# Designing a nanobody against a cyanobacterial HEAT repeat protein

The target is a PBS lyase HEAT domain protein repeat-containing protein from Cyanophyceae, possibly a single domain of it.

Target sequence: MNVNALPIDPSDRYIFLTDLWDEPWTAENAEVIRYSLFHDSEPSICSLCPQILSSWGDRSCDTRNAFLRYIEAPFDFRVLNEVLTASGALGFGDNEMVNAIATHICSTEYCVPLNVIDALNQLNNPTPTVLDALERATTIPNSYYADEMIRRTAAETLGKLRAKL

Starting nanobody, numbered sequentially along the chain: QVQLQESGGGLVQPGGSLRLSCAASGDIIFPISTGWYRQAPGHQRELVAVKYPGGPPEYTESVKGRFTISRDNARKMVYLQMNSLKPEDTAVYYCNALSREWGDYPYIDYDYWGQGTQVTVSS

Computed backbone of the complex, before any changes:
Amino acid sequence: MNVNALPIDPSDRYIFLTDLWDEPWTAENAEVIRYSLFHDSEPSICSLCPQILSSWGDRSCDTRNAFLRYIEAPFDFRVLNEVLTASGALGFGDNEMVNAIATHICSTEYCVPLNVIDALNQLNNPTPTVLDALERATTIPNSYYADEMIRRTAAETLGKLRAKL
Amino acid sequence: QVQLQESGGGLVQPGGSLRLSCAASGDIIFPISTGWYRQAPGHQRELVAVKYPGGPPEYTESVKGRFTISRDNARKMVYLQMNSLKPEDTAVYYCNALSREWGDYPYIDYDYWGQGTQVTVSS
Repeated sequence: MNVNALPIDPSDRYIFLTDLWDEPWTAENAEVIRYSLFHDSEPSICSLCPQILSSWGDRSCDTRNAFLRYIEAPFDFRVLNEVLTASGALGFGDNEMVNAIATHICSTEYCVPLNVIDALNQLNNPTPTVLDALERATTIPNSYYADEMIRRTAAETLGKLRAKL
Repeated sequence: QVQLQESGGGLVQPGGSLRLSCAASGDIIFPISTGWYRQAPGHQRELVAVKYPGGPPEYTESVKGRFTISRDNARKMVYLQMNSLKPEDTAVYYCNALSREWGDYPYIDYDYWGQGTQVTVSS
């Protein structure tokens, strides 16, 4: 299967990708999914891609590197949220990865700080950058969305990760 | 606007077969799941079959081995093949899609239902 076979219509592309999701993982199909993450015009289709890769258990270097690339230069915050969730589920917790995830901890985008904290909690790697980011989130100023929950979950995660040291 | 329309119901003798079809129209981009429910007179609506992407279909115990849910991607159709029908299968059958709305957060998941199609298995 190759990327030139992707349907023009978004509904057909979504169906095409969910059909791939029902198939066993193959390197060729995973390449189509990683391509779609970056090149599809529809955020709803891009956001499917981390879910499929996570569901397949694709812990390959190619998937880890694709997720790192997205985290470093996200196109859409809703897709970033799915990449963060999948990174946690797949265990992409090396220093470079968790440090990149931590850069989003003070985002004003909907749910991004909460999904960062959840990923960092799950990956459980207390680098100095991660601990510093969590500490900053414990004092995040008032915002229109969820500021008390962000401060509380950051404090809980910070305590957990410090205890690991 | 999303609409689901069932077809294929009818009267059948015990041991017979029917195939129900469900067509979706409007702006439904993607269901998180698609499925079939049924409601017999005097009973609550119950799950018959459901399909999530990435896993096998799930069936209520009383229909396992007799009913099969499937999808035709070219026609954007969902089917329920019902074999070895019994009088206990008599019910109104409903097509269902659970869909996630992409514009809101937290995401709102919407259930979409068809009008129902009657299946009657004569005793």

All structures and binding effects described here are predicted by computer, and none has been measured at the bench.

## CDR1 and CDR2 at the target's helices

The first trial is F30R + G54K. In the binder, Phe30 of CDR1 rests against target Tyr14, and Gly54 of CDR2 makes a backbone hydrogen bond to target Asp22. The pair is predicted to impair binding severely. No reliable binding arrangement emerges, so there are no new contacts to inspect, and either replacement could be responsible.

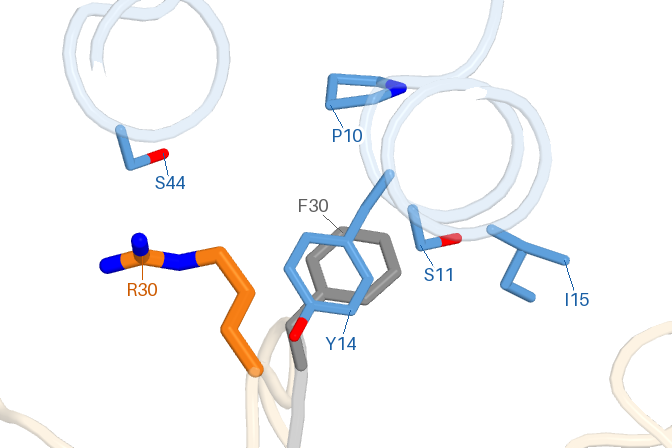
F30R near target Tyr14 and Ile15, with the old side chain gray, the new one orange and target residues blue. Each close-up shows one of several predicted models, with close polar atoms joined by dashes; a bond that most other predictions lack is treated as absent in the text.

Next comes Y52I + G54A, both in CDR2. Tyr52 has no consistent target contact, while Gly54 holds its bond to target Asp22. This is a far poorer predicted binder, again with an uncertain placement. Even a methyl group may be too much at position 54, although losing Tyr52 could also disturb the loop.

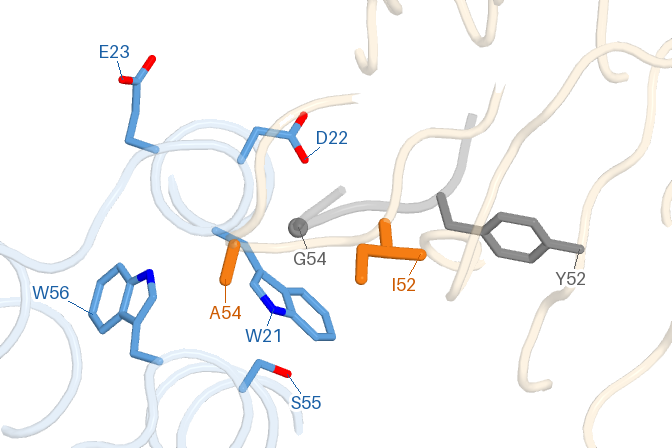
Y52I + G54A, with target Trp21, Asp22 and Ser55.

F30G + P31V removes the ring lying against target Tyr14, along with a proline that only grazes the same residue. The combination is predicted to improve binding and becomes the working design. Gly30 and Val31 both form backbone hydrogen bonds to target Tyr14. Nearby, binder Ile28 gains contact with target Tyr14 and Ile15, and binder Ile29 with target Pro10. Removing a bulky ring and a rigid proline probably lets CDR1 settle against the helix, though their contributions cannot be separated.

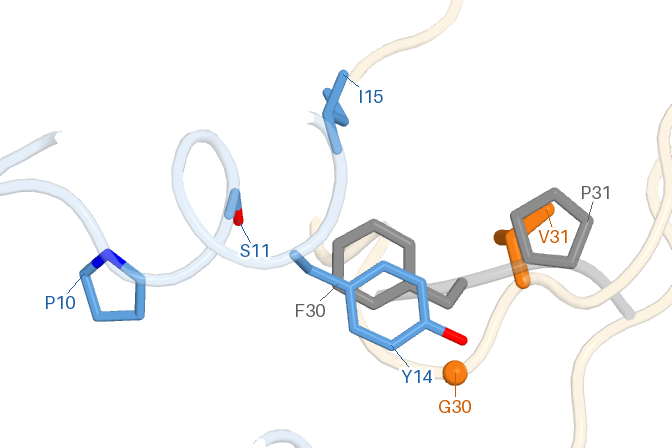
F30G + P31V beside target Pro10, Ser11, Tyr14 and Ile15.

In I29V + V31W, the outgoing Ile29 touches target Pro10, Ser11 and Tyr14, and Val31 bonds to that tyrosine through its backbone. The replacements are predicted to be deleterious. Val29 keeps the same partners, and Trp31 keeps the bond while also leaning on target Tyr14, but binder Ile28 loses touch with that ring. The tryptophan may crowd the loop, or the shorter valine may fill its space less well.

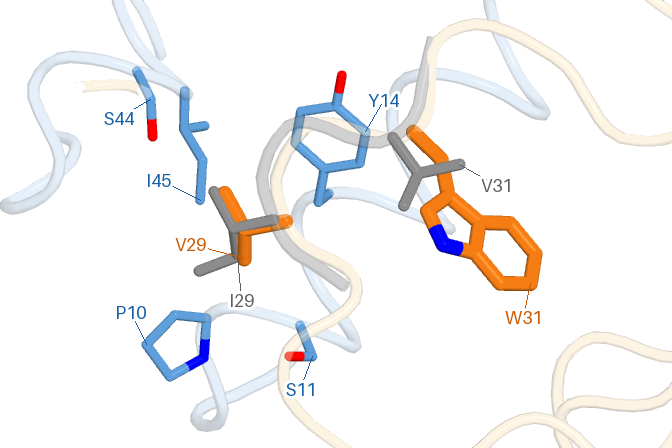
I29V + V31W around target Pro10, Ser11 and Tyr14.

G30I + P53K changes Gly30, with its backbone bond to target Tyr14, and CDR2's Pro53, which nestles against target Thr18 and Trp21. It is predicted to destabilize the complex greatly, and the model cannot place the binder with confidence. Renewed bulk at 30 and a flexible, charged chain at the largely nonpolar site of 53 are both plausible causes.

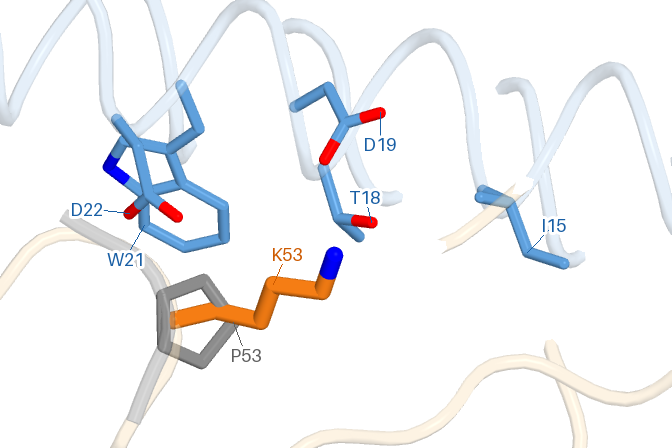
P53K near target Thr18, Trp21 and Asp22, with the variant laid onto the earlier design's pose.

Y52W enlarges a CDR2 ring that now just brushes target Asp22. The replacement is predicted to be neutral, so the working design keeps Tyr52. Trp52 is equally peripheral, which suggests that the larger ring finds no extra target surface to cover.

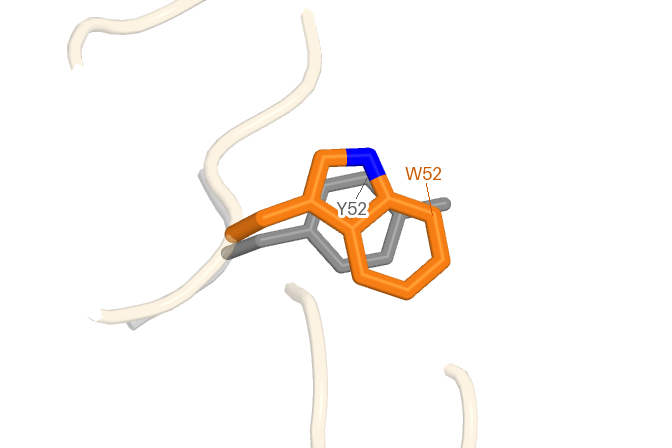
Y52W, with no target residue close enough to be drawn.

## The CDR2 turn and CDR3 near target Arg78

G54F + D104E alters Gly54, bonded to target Asp22, and CDR3's Asp104, which has only a glancing contact with target Arg78. Binding is predicted to be strongly impaired, and no dependable pose results. Since glutamate preserves the charge at 104, the ring at 54 is the likelier cause, though this trial does not isolate it.

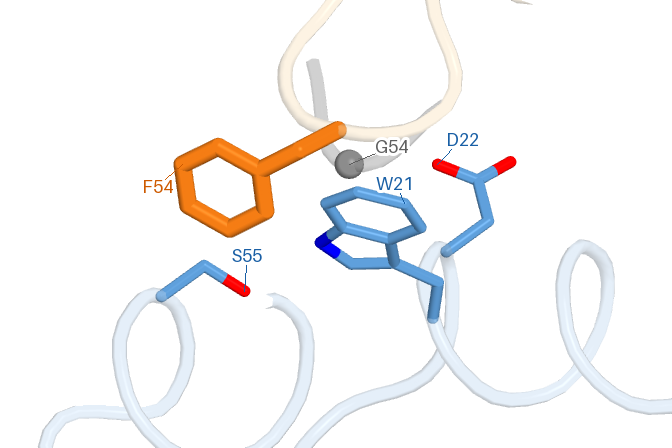
G54F with target Trp21, Asp22 and Ser55.

G54W + G103D replaces two binder glycines that make backbone hydrogen bonds, Gly54 to target Asp22 and Gly103 to target Arg78. The variant is a much poorer predicted binder whose position on the target is unresolved. An aspartate near an arginine looks attractive, but glycine can adopt backbone angles that other residues resist, and either loop may depend on that freedom.

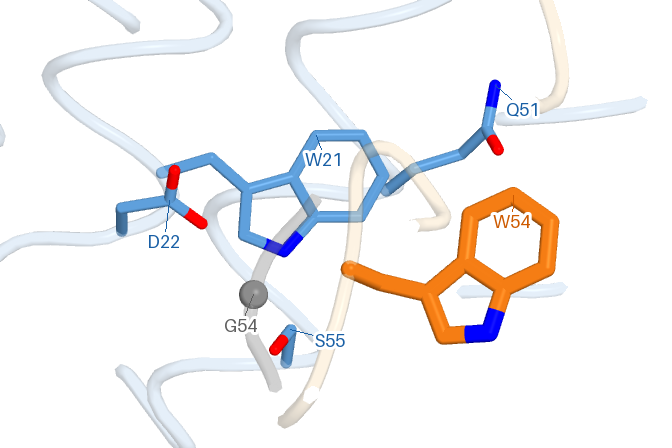
G54W near target Trp21, Asp22, Gln51 and Ser55.

## CDR1 and the neighboring CDR2 positions

I28M is a single replacement in CDR1, where Ile28 contacts target Ser11, Tyr14 and Ile15. It is predicted to be beneficial and joins the working design. Met28 stays against target Ile15 and forms a backbone hydrogen bond to target Ser11, while binder Gly103 loses its bond to target Arg78. An unbranched side chain may preserve the hydrophobic contact while letting the backbone approach the helix more comfortably.

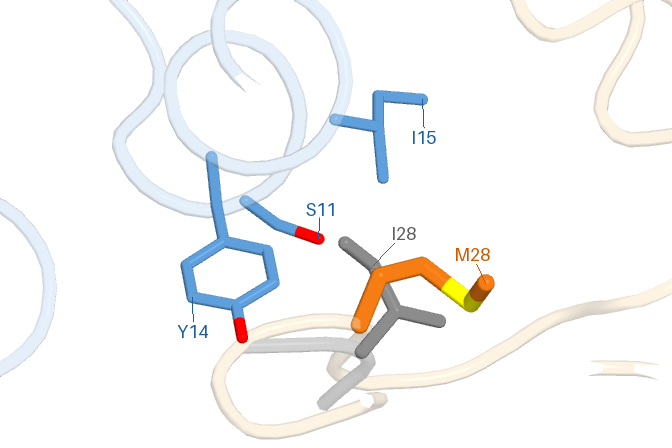
I28M beside target Ser11, Tyr14 and Ile15.

G30Y + P53M replaces Gly30, by now only marginally in contact with target Tyr14, and Pro53, seated on target Thr18 and Trp21. Together they are predicted to destabilize the complex substantially. Tyr30 reaches target Ser44, and Met53 adds target Tyr14 and Leu48 to the proline's partners. Binder Met28 also comes to rest on target Ser11, but binder Gly54 loses its bond to target Asp22. The added bulk may displace the CDR2 turn, costing more than the new contacts return.

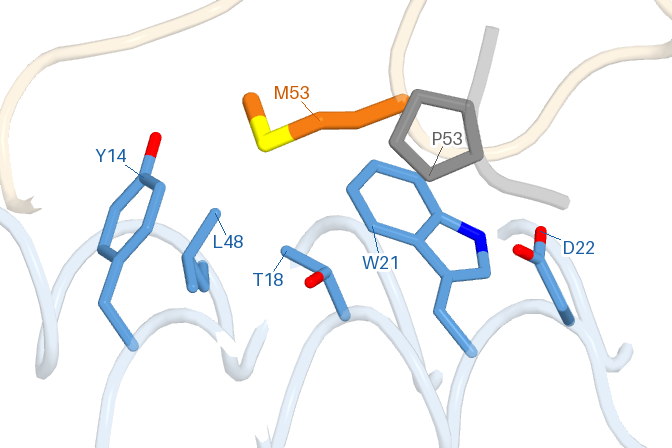
P53M among target Tyr14, Thr18, Trp21, Asp22 and Leu48.

V31M + G55K involves Val31, whose backbone bonds to target Tyr14, and CDR2's Gly55, which skims target Asp22. This is a better predicted binder, and both replacements are carried forward. Met31 retains the bond and Lys55 remains at the fringe, so the contacts do not explain the gain. Longer-range attraction between the lysine and this acidic target is one possibility, but neither replacement is tested alone.

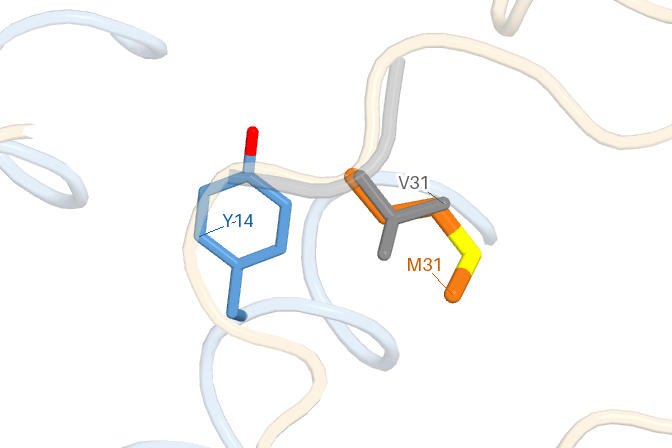
V31M next to target Tyr14.

With I29R + P53T, the binder exchanges Ile29, lying against target Pro10, Ser11 and Tyr14, and Pro53, against target Thr18 and Trp21. The pair is predicted to be highly deleterious. Arg29 gives up target Ser11 but forms a salt bridge with target Glu42, and Thr53 keeps the proline's partners. In CDR3, Gly103 regains its bond to target Arg78, while Tyr105 loses target Cys111. An exposed salt bridge may not repay the loss of isoleucine's hydrophobic fit or proline's rigidity.

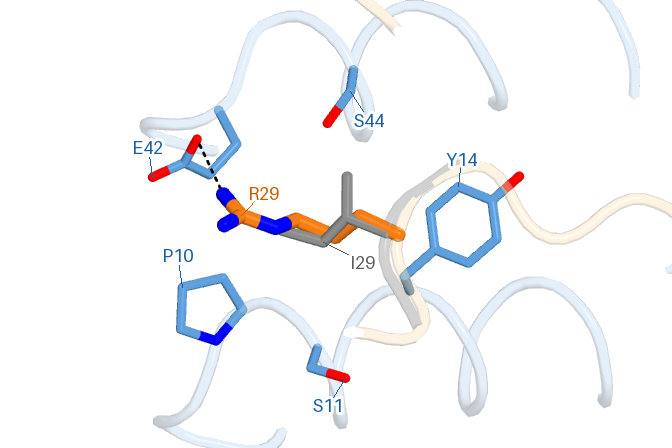
I29R with target Pro10, Ser11, Tyr14 and Glu42.

G26S adds a small side chain at the start of CDR1, where Gly26 hardly reaches target Ser11. It is predicted to impair binding sharply. Ser26 makes a backbone hydrogen bond to target Ser11, but binder framework residue Arg71 loses its hydrogen bond to the target Thr18 backbone and its salt bridge with target Asp22. Binder Tyr105 also loses its hydrogen bond to target Asn81. Such scattered losses suggest that a change in loop shape shifts the whole nanobody.

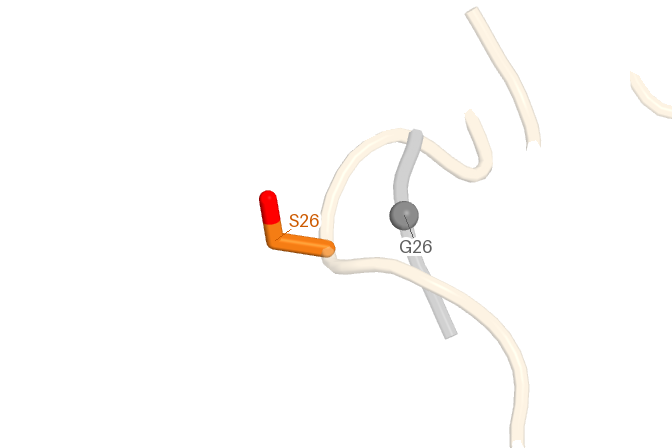
G26S, with no target residue near enough to appear.

## Binder Gly54 and the CDR3 tyrosine

G54S changes only the glycine whose backbone bonds to target Asp22. The result is a far poorer predicted binder. Ser54 keeps the bond and touches target Trp21, and binder Asp27 and Met28 gain contacts with target Ser11. However, binder Ile29 loses target Ser11, and binder Pro53 and Arg71 both lose their hold on target Thr18. The turn probably needs glycine's backbone freedom or lack of bulk, which would fit every earlier replacement here.

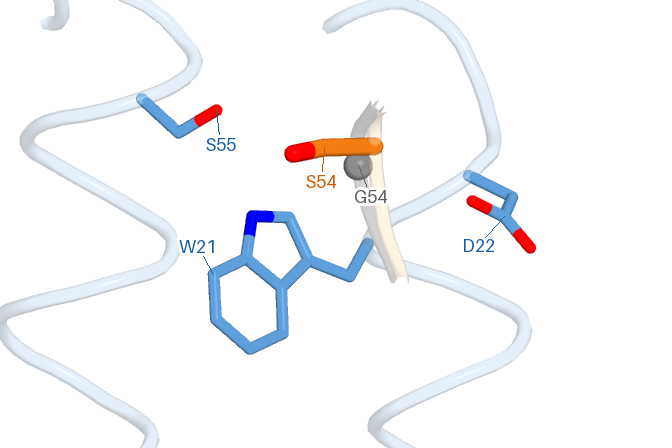
G54S beside target Trp21, Asp22 and Ser55.

G54N + Y105I combines another replacement of that Asp22-bonded glycine with one in CDR3. There, Tyr105 lies against target Phe77, Arg78, Tyr110 and Cys111 and hydrogen bonds to target Asn81. The complex is predicted to be greatly destabilized. Asn54 keeps the backbone bond and meets target Trp21, as serine does, while Ile105 reaches only target Phe77 and Tyr110. The lost glycine could account for the outcome by itself, so the cost of removing the ring is uncertain.

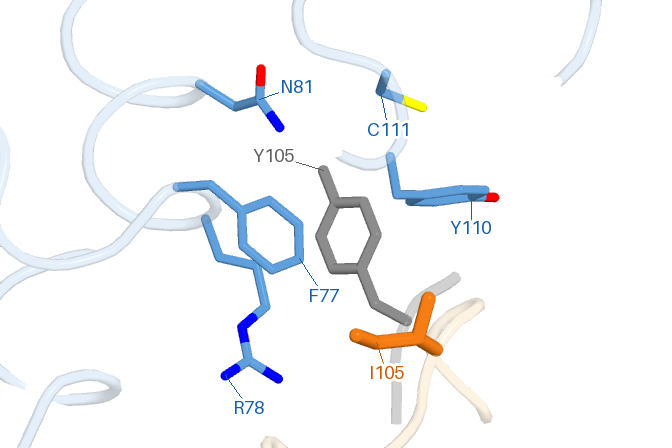
Y105I with target Phe77, Arg78, Asn81, Tyr110 and Cys111.

Y105F removes just the hydroxyl from that tyrosine, the group suited to bonding with target Asn81. The effect is predicted to be neutral, and Tyr105 stays. Phe105 still contacts target Phe77, Arg78 and Tyr110, but loses target Asn81 and Cys111. Those lost contacts apparently contribute little as long as the aromatic ring remains.

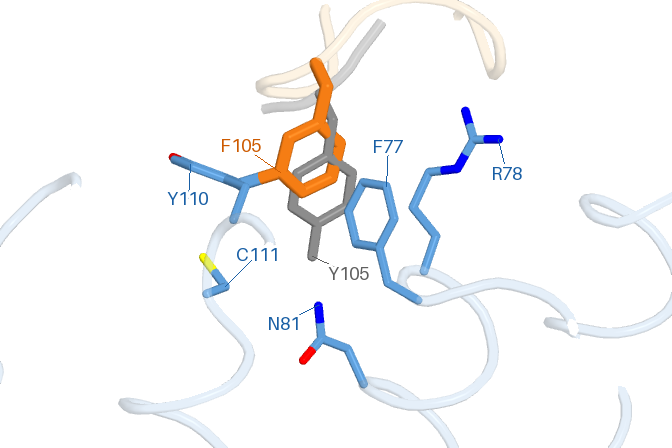
Y105F amid target Phe77, Arg78, Asn81, Tyr110 and Cys111.

## What this target wants from a binder

The best design carries I28M + F30G + P31M + G55K relative to the start. It is a far better predicted binder, with a confidently modelled interface.

Final sequence: QVQLQESGGGLVQPGGSLRLSCAASGDMIGMISTGWYRQAPGHQRELVAVKYPGKPPEYTESVKGRFTISRDNARKMVYLQMNSLKPEDTAVYYCNALSREWGDYPYIDYDYWGQGTQVTVSS

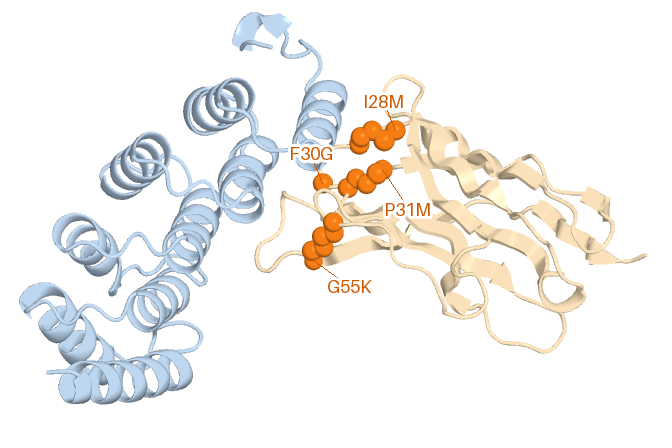
The whole final complex, with the target pale blue, the binder pale orange and side chains that differ from the start as orange spheres.

Along target Pro10, Ser11, Tyr14 and Ile15, the predictions favor a close-fitting CDR1. Binder Met28 and Ile29 supply hydrophobic side chains, while Met28 and Met31 offer backbone hydrogen bonds. Glycine is favored at 26, and the best design also has it at 30.

Around target Thr18 and Trp21, the predictions favor a compact turn of binder Pro53 and Gly54. Target Asp12, Asp19 and Asp22 meet basic binder residues, respectively Lys76, Arg71, and Lys51 together with Arg71, and binder Asn73 also hydrogen bonds to target Asp19. These framework and CDR2 partners are never varied, so their importance is inferred from contacts alone.

CDR3 contributes rings. Its Trp102 covers target Pro43, Ser44, Ser47 and Arg78, and its Pro106 rests on target Tyr110, both also untested. At binder position 105, tyrosine and phenylalanine are predicted to serve about equally well.

Above all, the predictions argue against a side chain at binder position 54. They also disfavor serine at 26 and, on evidence from paired replacements only, replacing Pro53 or restoring bulk at 30. A new contact appears to be worth little if it unseats the existing ones along the target's helix.